# A minibinder and its target, change by change

Our target was a bacterial sulfatase-modifying factor enzyme-like domain-containing protein.

Target sequence: MGSDRHYREERPQREVYVPEFTIDVHEVTNRQFAEFVRQTGYITTAEKIPLAVDNPGIPAQFLVAGSAVFVSPADGKAGHWTDWWQFVPGTSWKNPEGPGSDIAGRENHPVVHVSYLDAKAYAQWAGRSLPVEAQWERAAKALGDSLAANTWQGVFPLQNRSLDGFAGTAPVGCFAANDLGIHDMIGNVWEWVDDPYSEAGPAAQERVRTGSAAKAIKRVVKGGSYLCASNYCRRDRPQARQSQEENFGSAHIGFRTVSQLPVD

Starting binder: MDEETREILRRLIAIIREFNERGHLDSRSDFLLYNYAKAVVMGYLRRHNDPEAEALKRELLEILGIDPSLEDEYFR

Structure prediction before any mutation:
């Protein structure tokens, strides 16, 4: 687990024991998530109005349901990354680009705009759980260094050549499985794992363990997404990780599930 | 510009600067706060042309990495 060659948060390399488990061969799809919602009436975090108590100093008219959407910059003008990522009111897993959008034709795409809490609720309904980071990495490390994945081709964010056939998410399983028969561990969407995000090192982990802040917990996401490009993000590798607040998804974050193998 | 307005704008611009320097936003609260801060700052700067407002426009363009020659277009 980890890598010393790429990013500070991947250091140091270490060995971790991982008990036997089963893992989904692809990310949870919109079709699968829709069935969960149909059976339970589940309302995702993106569909709920943010509470004022959690957002002190923000006027009520700015507390709206929605999610983060990637908006490609105008031709030839990169701008700043805060212009590419917009919070769009009315965005959810079923309206991924905001009001007026839908998931028609994307039933087999990864569900997105799902928080860690939403993913966990789905997994529990399915009788499964979210992978821990070590399980996720073990499943992903069956890859060679050159496995094809849905990532950004070209100079991010100005030029997406879409050489892999996709400018956004792809249907699950469109890219070759690894040696374990598992698809899309790298690219397509970031995937939630069941680990709190901490800075690297024992001191940072000790502060998390001993002094809970009132703030929402940040969780780890793995695998990179269709927005990872060689000139911007080298996080499309098994060891790479990113933080996300557990009550907040985005346009390129989804998940898959695991089940522990039964003892006896 | 009165003192209360100056204090509010400076505080909100500092928030915009902090988030742009951070390099990503990974929480809904931060996105909502950023949207609020930008809405207030942009709303004021689009409607004011005094020397102090012009200086804040240039500061904001610097924070956002926007070419100063695009000021009129950006604040239109």
């Amino acid at each position: 687990m980890g890598s010393d060659r790429h990013y500070r948060e991947e250091r140091p390399q270490r060995e971790v024991y991982v008990p036997e488990f089963t893992i989904d061969v692809h990310e949870v799809t919109n079709r699968q998530f829709a069935e969960f919602v149909r059976q339970t009436g589940y309302i995702t975090t993106a569909e709920k109005i943010p509470l004022a108590v959690d957002n002190p100093g923000i006027p009520a008219q700015f507390l709206v349901a929605g999610s983060a959407v990637f908006v490609s910059p105008a031709d030839g003008k990169a701008g700043h990354w805060t212009d590419w990522w917009q919070f769009v009111p009315g965005t959810s897993w079923k309206n991924p680009e905001g009001p007026g959008s839908d998931i028609a034709g994307r039933e087999n795409h990864p569900v997105v705009h799902v928080s860690y809490l939403d993913a966990k609720a789905y997994a529990q309904w399915a009788g499964r759980s979210l992978p821990v980071e070590a399980q996720w990495e073990r499943a992903a490390k069956a890859l060679g260094d050159s496995l094809a994945a849905n990532t950004w081709q070209g100079v991010f964010p100005l030029q997406n050549r879409s050489l892999d056939g996709f400018a956004g998410t792809a249907p699950v399983g469109c890219f070759a499985a690894n040696d374990l028969g598992i698809h899309d561990m790298i690219g397509n969407v970031w995937e939630w794992v069941d680990d709190p995000y901490s800075e690297a090192g024992p001191a940072a982990q000790e502060r998390v363990r001993t002094g809970s802040a009132a703030k929402a917990i940040k969780r780890v996401v793995k695998g990179g997404s269709y927005l990872c490009a060689s000139n911007y993000c080298r996080r499309d590798r098994p060891q790479a990780r990113q933080s996300q607040e557990e009550n907040f998804g985005s346009a390129h974050i989804g998940f898959r599930t695991v089940s522990q193998l039964p003892v006896d | 510009m009165d003192e209360e307005t100056r204090e509010i704008l400076r505080r909100l611009i500092a928030i915009i600067r902090e988030f742009n320097e951070r390099g990503h936003l990974d929480s809904r609260s931060d996105f909502l706060l950023y949207n609020y801060a930008k809405a207030v700052v942009m709303g004021y700067l689009r409607r004011h042309n005094d020397p102090e407002a012009e200086a804040l426009k240039r500061e904001l363009l610097e924070i956002l990495g926007i070419d100063p020659s695009l000021e009129d277009e950006y604040f239109r």

Nothing here was measured: every structure and outcome is a computed prediction.

## Helix 2 and the loop before it

The first trial was R28V/Y34N, both in the binder's helix 2. R28 had hydrogen-bonded to the backbone of target T45 and K48 and lain against P50, F87 and F248, while binder Y34 had hydrogen-bonded to target T82. The variant's predicted interaction kept the strength of the starting design, which stayed in place. V28 still touched target F87 and F248, N34 only grazed target T82, and binder K38 took up a hydrogen bond to T82, perhaps offsetting part of the loss.

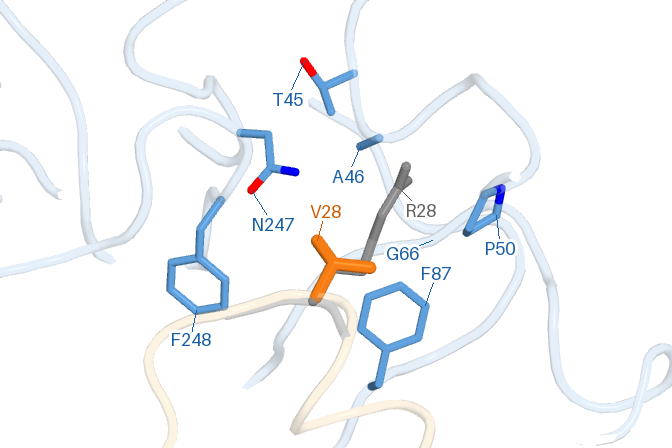
R28V, with the old side chain gray, the new one orange, and target residues including T45, F87 and F248 blue. Only one of the repeated predictions is pictured each time, with dashes for its possible hydrogen bonds; the text follows the consensus of the predictions, so the two can differ.

Next came L32V/N35I, in the same helix. L32 had rested on target P50 and F87, and N35 had scarcely reached target F62 and F87. According to the prediction, the pair made the binder no better or worse at holding the target. V32 met target I58 and F87, I35 only brushed target T82 and W85, and binder R28 lost its backbone bonds. Making position 35 hydrophobic had apparently added little packing.

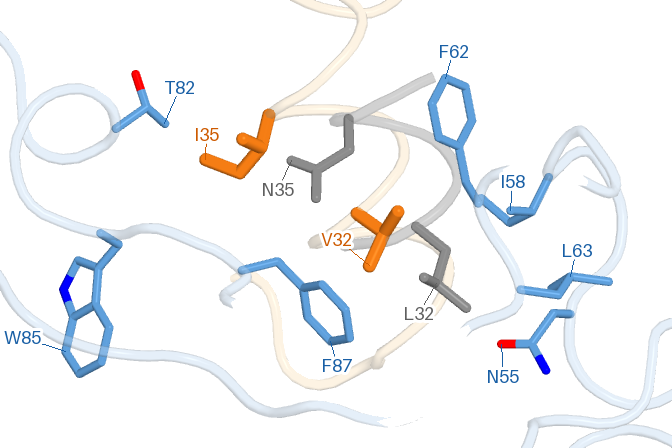
L32V/N35I among target I58, F62, W85 and F87.

D26P changed the loop before helix 2. The aspartate had formed a salt bridge with target K218, a hydrogen bond to S243 and a backbone bond with E245. So here was the deal with this variant: it was predicted to bind about the same. Proline, with neither a charge nor a backbone NH, gave up those bonds and settled on target W81. Binder F19 also reached W81, so nonpolar contact may have compensated.

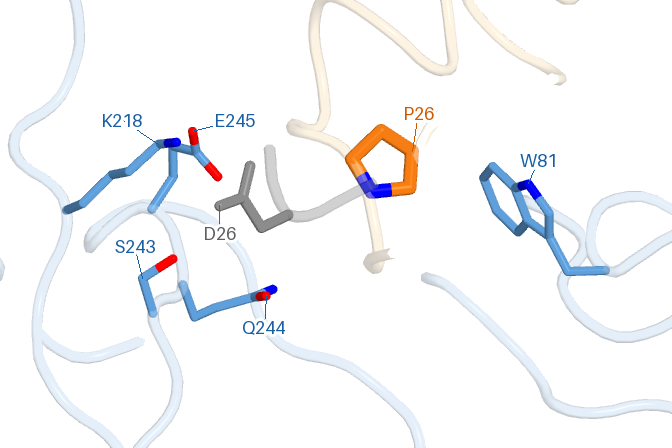
D26P with target W81, K218, S243 and E245.

Farther along helix 2, A39T replaced an alanine that sat against target F62. The modelled interaction gained strength over the start, and this became the best design so far. T39 kept the same partner, and binder Y36 now touched target I58. A slightly larger side chain plausibly fitted the F62 ring more snugly.

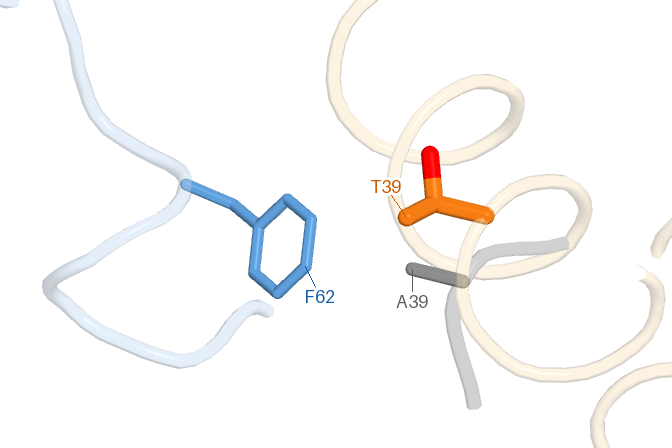
A39T beside target F62.

## Around target H80 and P59

On that background came N20L/E73M. N20, in helix 1, had hydrogen-bonded to target H80, and E73, in helix 4, had formed a salt bridge with target K77. The prediction was that these changes made the binder worse at holding the target. L20 lay against target H80 and T82, M73 found no lasting partner, and binder Y74 let go of target D83. Lost polar contacts were a likely cost, though neither change was tested alone.

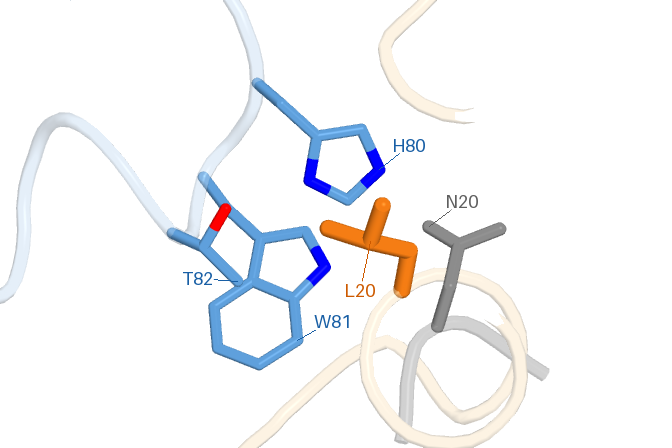
N20L near target H80, W81 and T82.

In H24M/Y36H, the loop histidine had only skimmed target W81, while the helix 2 tyrosine had spanned target I58, P59 and F62. Here was the upshot: the variant was expected to bind worse. M24 was as loosely engaged as before, and H36 no longer reached target I58. That suggested the smaller, more polar ring suited this hydrophobic patch less well.

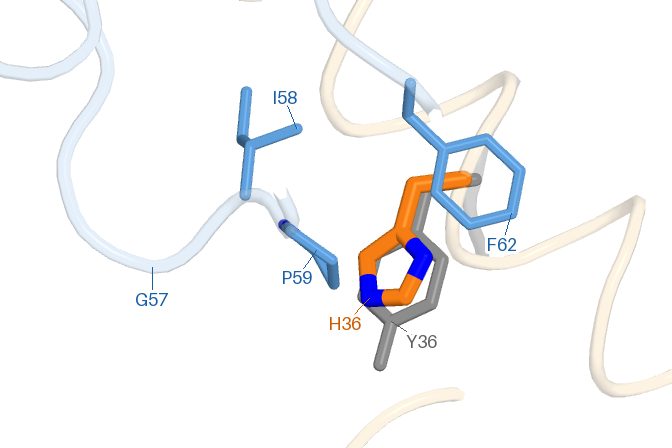
Y36H alongside target I58, P59 and F62.

## The surface around target F87

S27A/L32A trimmed a loop serine that touched target E245 and the leucine lying on target P50 and F87. The computed interaction lost a great deal of strength against the best design so far. The binder could not be placed reliably, leaving no new contacts to interpret. Removing most of a hydrophobic side chain at 32 was a plausible cause, but the serine may have mattered too.

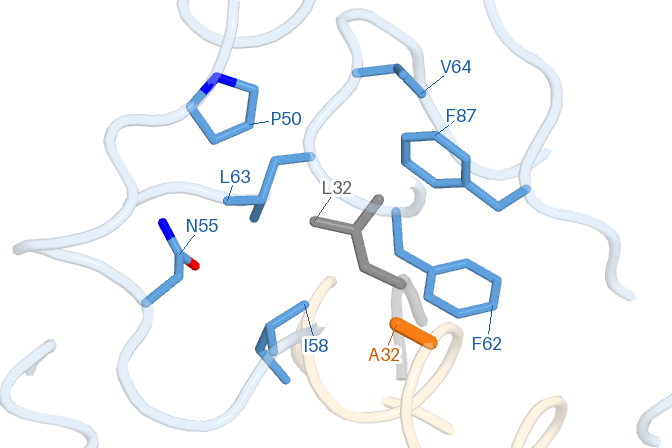
L32A with target P50, I58, F62 and F87.

F31W enlarged a helix 2 ring nestled among target A68, W85, F87 and F248. According to the prediction, it left the binder's hold about the same. Tryptophan kept those neighbours and added target W81 and Q86. The site seemed to have room for a larger aromatic without rewarding it, and F31 stayed.

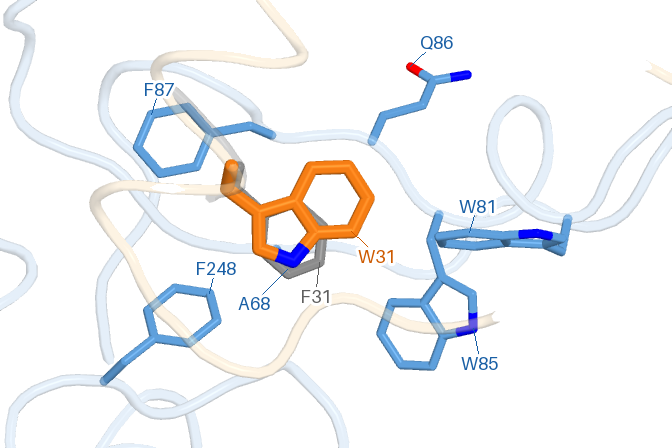
F31W among target A68, W81, W85, F87 and F248.

G23W/F31Y altered that same ring, along with a loop glycine at the fringe of target W81. The story with this variant was that predicted binding stayed about level. Y31 kept the phenylalanine's partners, and W23 made only glancing contact with target W81, Y232 and R235. Binder N20 and R22 gained hydrogen bonds while L64 and Y74 lost contacts, possibly an even trade.

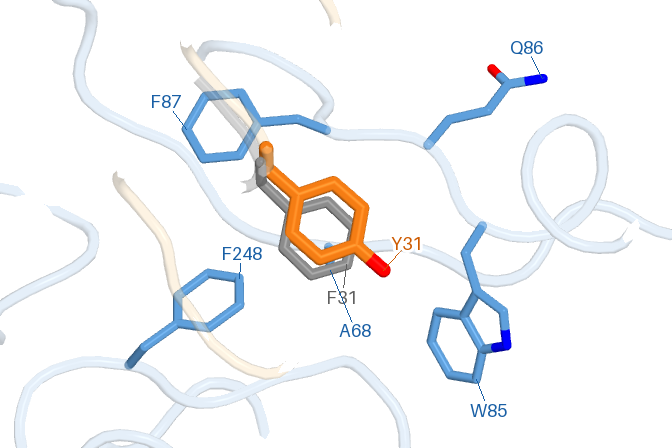
F31Y with target A68, W85, F87 and F248.

Then came Y34A/N35F, neighbours in helix 2. Y34 had leaned on and hydrogen-bonded to target T82, whereas N35 had hardly met target F62 and F87. The predicted interaction grew stronger than that of the best design so far, and both changes were carried forward. A34 had no stable contact, but F35 fitted against target F62, F87 and P89, and binder V40 joined in on F62. Covering that nonpolar surface with a ring probably helped, although the alanine's share could not be separated.

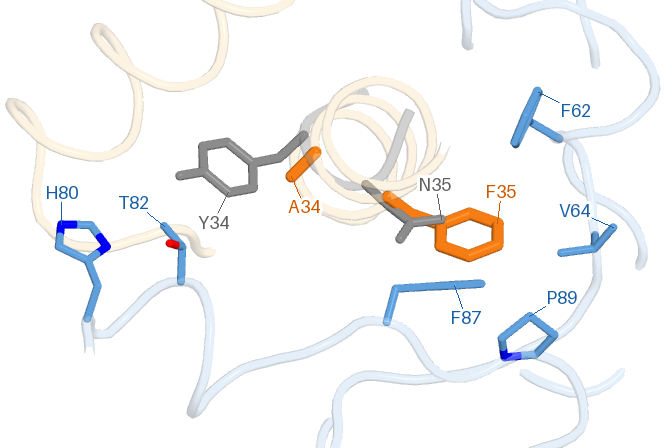
Y34A/N35F with target F62, T82, F87 and P89.

R28K/L33Y followed. R28 had bonded to the backbone of target T45 and K48 and touched P50 and F248; L33, also in helix 2, had rested on target I58. In the model, these changes made the binder worse at holding the target. K28 retained only target T45 and F248, while Y33 kept target I58 and added G57 and a backbone bond to P56. Lysine bridges acceptors less readily than arginine, but valine had been tolerated at 28, so the bulkier tyrosine may have contributed.

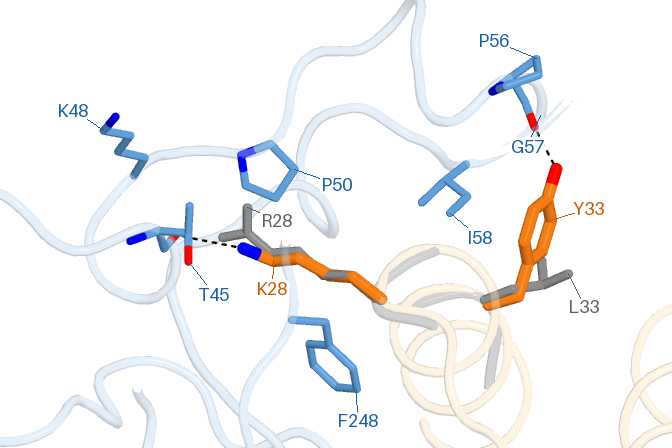
R28K/L33Y near target T45, K48, P56 and I58.

F35Y/L70G added a hydroxyl to the ring lying on target F62, F87 and P89, and removed a loop side chain that grazed target K77. So here was the deal: predicted binding was about the same, and neither change was kept. Y35 preserved the ring's contacts, and G70 had no regular partner. Either ring seemed able to cover this patch.

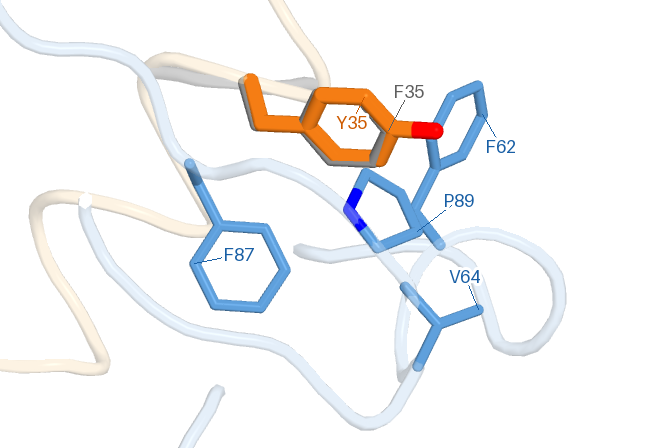
F35Y against target F62, F87 and P89.

## The polar contacts

D2S/N20A changed an N-terminal aspartate with no consistent target contact and the helix 1 asparagine bonded to target H80. The computed interaction gained strength, making this the best design so far. S2 remained unengaged, and A20 just brushed target H80 and W81. Elsewhere, binder D26 touched target Q244, and binder K38 hydrogen-bonded to target T82. A small residue at 20 may have let the binder settle, but the contacts did not clearly explain the gain or which change caused it.

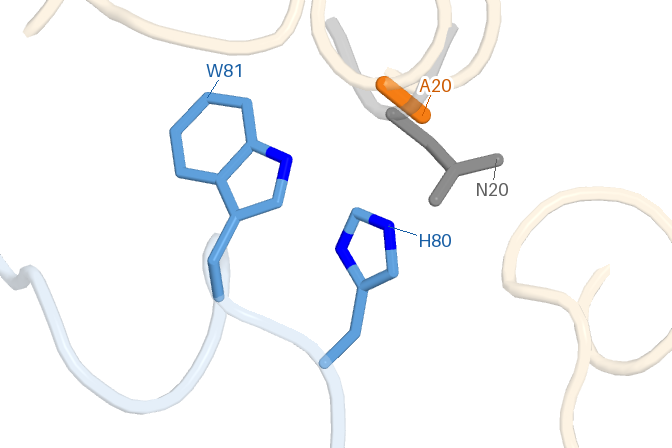
N20A beside target H80 and W81.

R28N/T39M shortened the arginine that reached the backbone of target T45 and K48, and replaced the threonine on target F62 with a longer residue. According to the prediction, the binder became far worse at holding the target. N28 bonded to the backbone of target N247 instead, M39 stayed on target F62, and binder D26 stopped packing against target K218. Methionine may have been too bulky, or asparagine too polar beside target F248, where valine had been accepted.

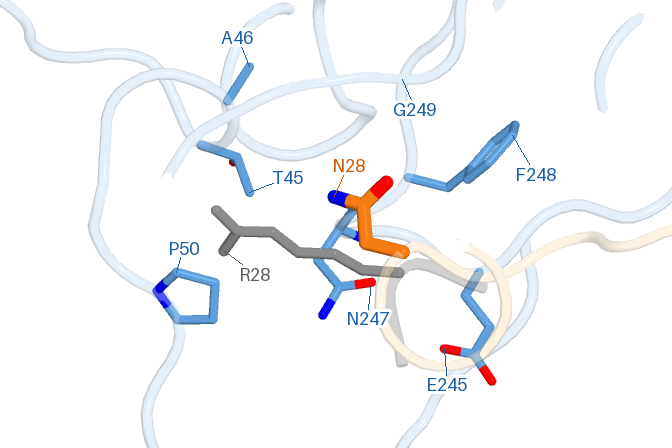
R28N among target T45, P50, N247 and F248.

E73K reversed the charge of the helix 4 glutamate lying against target K77. The upshot for this variant was weaker predicted binding. K73 left that lysine and only skimmed target A74, while binder K38 lost its salt bridge to target D83. This change stood alone, and repulsion from K77 was a reasonable explanation.

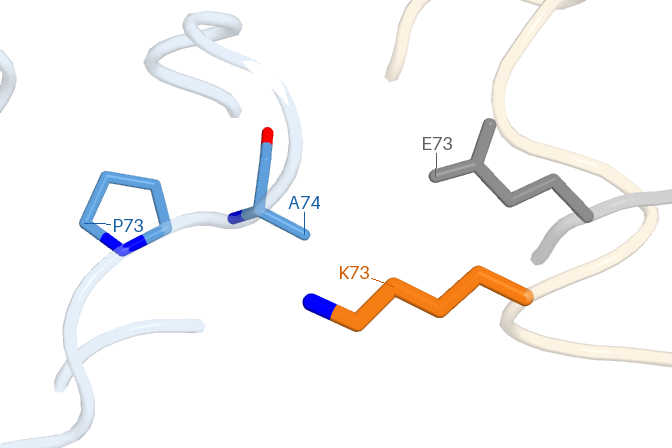
E73K near target P73 and A74, with the old binder laid onto the new pose.

## The hydrophobic face

Y36S/L70V replaced the tyrosine covering target I58, P59 and F62, and a loop leucine now at the edge of target A78. The modelled interaction lost strength against the best design so far. S36 reached only target F62, V70 made no lasting contact, and binder F35 slipped off target P89. As with histidine, a smaller residue at 36 appeared to leave too much of the patch uncovered.

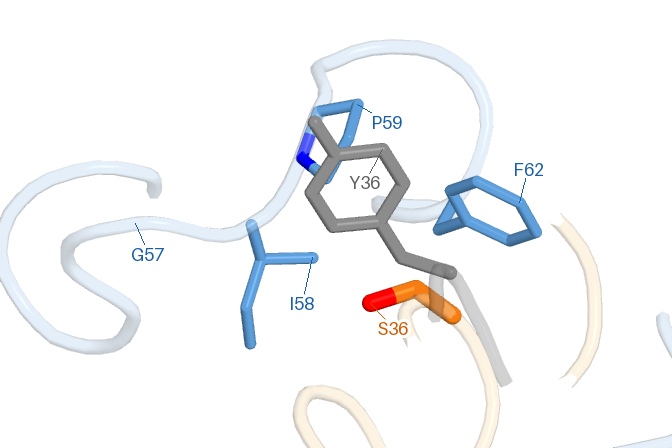
Y36S with target I58, P59 and F62.

L32I/F35V put beta-branched residues into helix 2, where L32 had touched target P50 and F87 and F35 had covered target F62, F87 and P89. By the prediction, the pair greatly weakened the binder's hold. The binder shifted, with I32 on target I58, F62 and F87, and V35 on target Q86. Binder R28 lost its backbone bonds as well. Since valine had been tolerated at 32, losing the ring at 35 was a plausible cause, though it was not isolated.

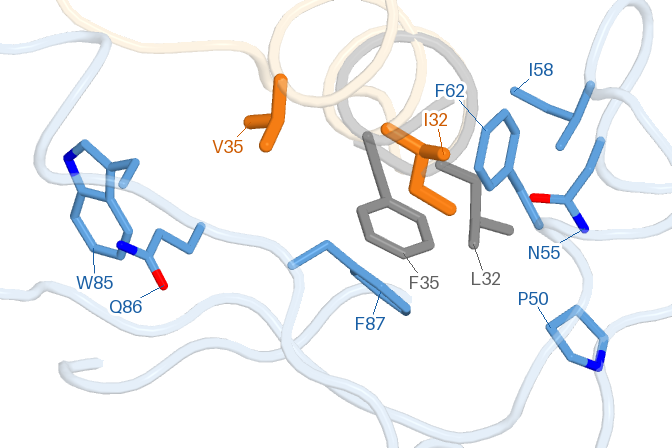
L32I/F35V among target P50, I58, F62, Q86 and F87.

L25F/F31Y changed the loop leucine on target W81 and the ring among target A68, W85, F87 and F248. Here was how it came out: the variant was expected to bind about the same, and it was not kept. F25 added target T82 and W85, and Y31 added target Q86, but binder D26 lost its hydrogen bond to target S243 and some packing. The gains and losses may have cancelled.

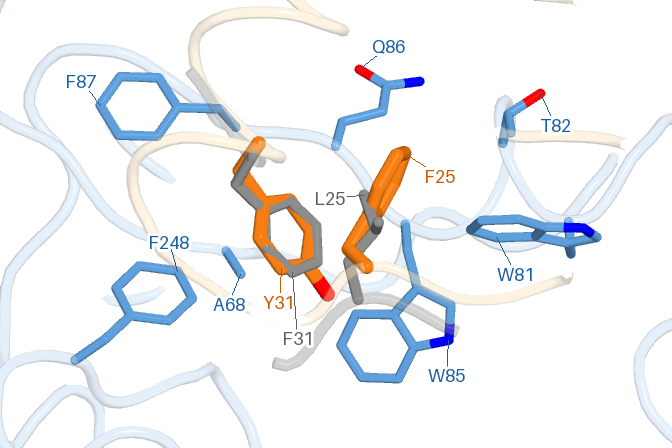
L25F/F31Y with target W81, W85, Q86 and F87.

## The interface as a whole

The best design overall carried D2S/N20A/Y34A/N35F/A39T, and its predicted binding was far better than the start's, with a confidently modelled interface.

Final binder: MSEETREILRRLIAIIREFAERGHLDSRSDFLLAFYAKTVVMGYLRRHNDPEAEALKRELLEILGIDPSLEDEYFR

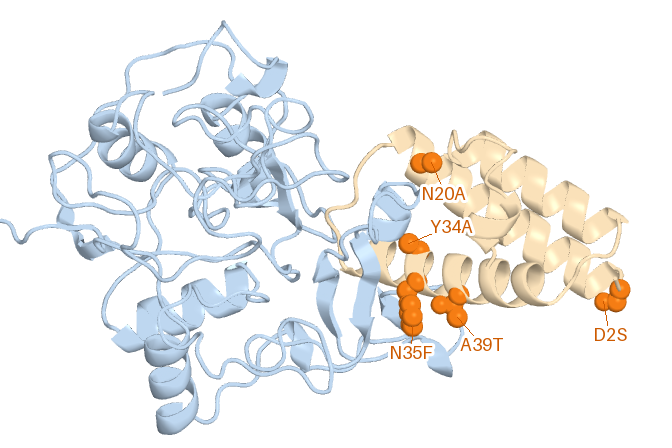
The final complex, with the target pale blue, the binder pale orange, and side chains that differ from the start as orange spheres.

So what did this target want? The predictions favored a hydrophobic face on binder helix 2: an aromatic at 31 against target W85, F87 and F248, phenylalanine or tyrosine at 35 over target F62, F87 and P89, and tyrosine at 36 across target I58, P59 and F62. Leucines at 32 and 33 completed that face, and threonine at 39 did better than alanine. Alanine sufficed at binder positions 20 and 34.

Around that face, the favored design kept binder R28 on the target backbone, K38 and Y74 on target D83, and E73 beside target K77. Binder D26 paired with target K218, although proline was tolerated there, and extra bulk at binder positions 23, 25 or 31 brought no evident benefit.

The predictions argued directly against lysine at 73. From paired changes, and so less firmly, they also argued against shrinking the rings at 35 and 36, cutting 27 and 32 back to alanine, or combining a shorter residue at 28 with a bulkier one at 33 or 39.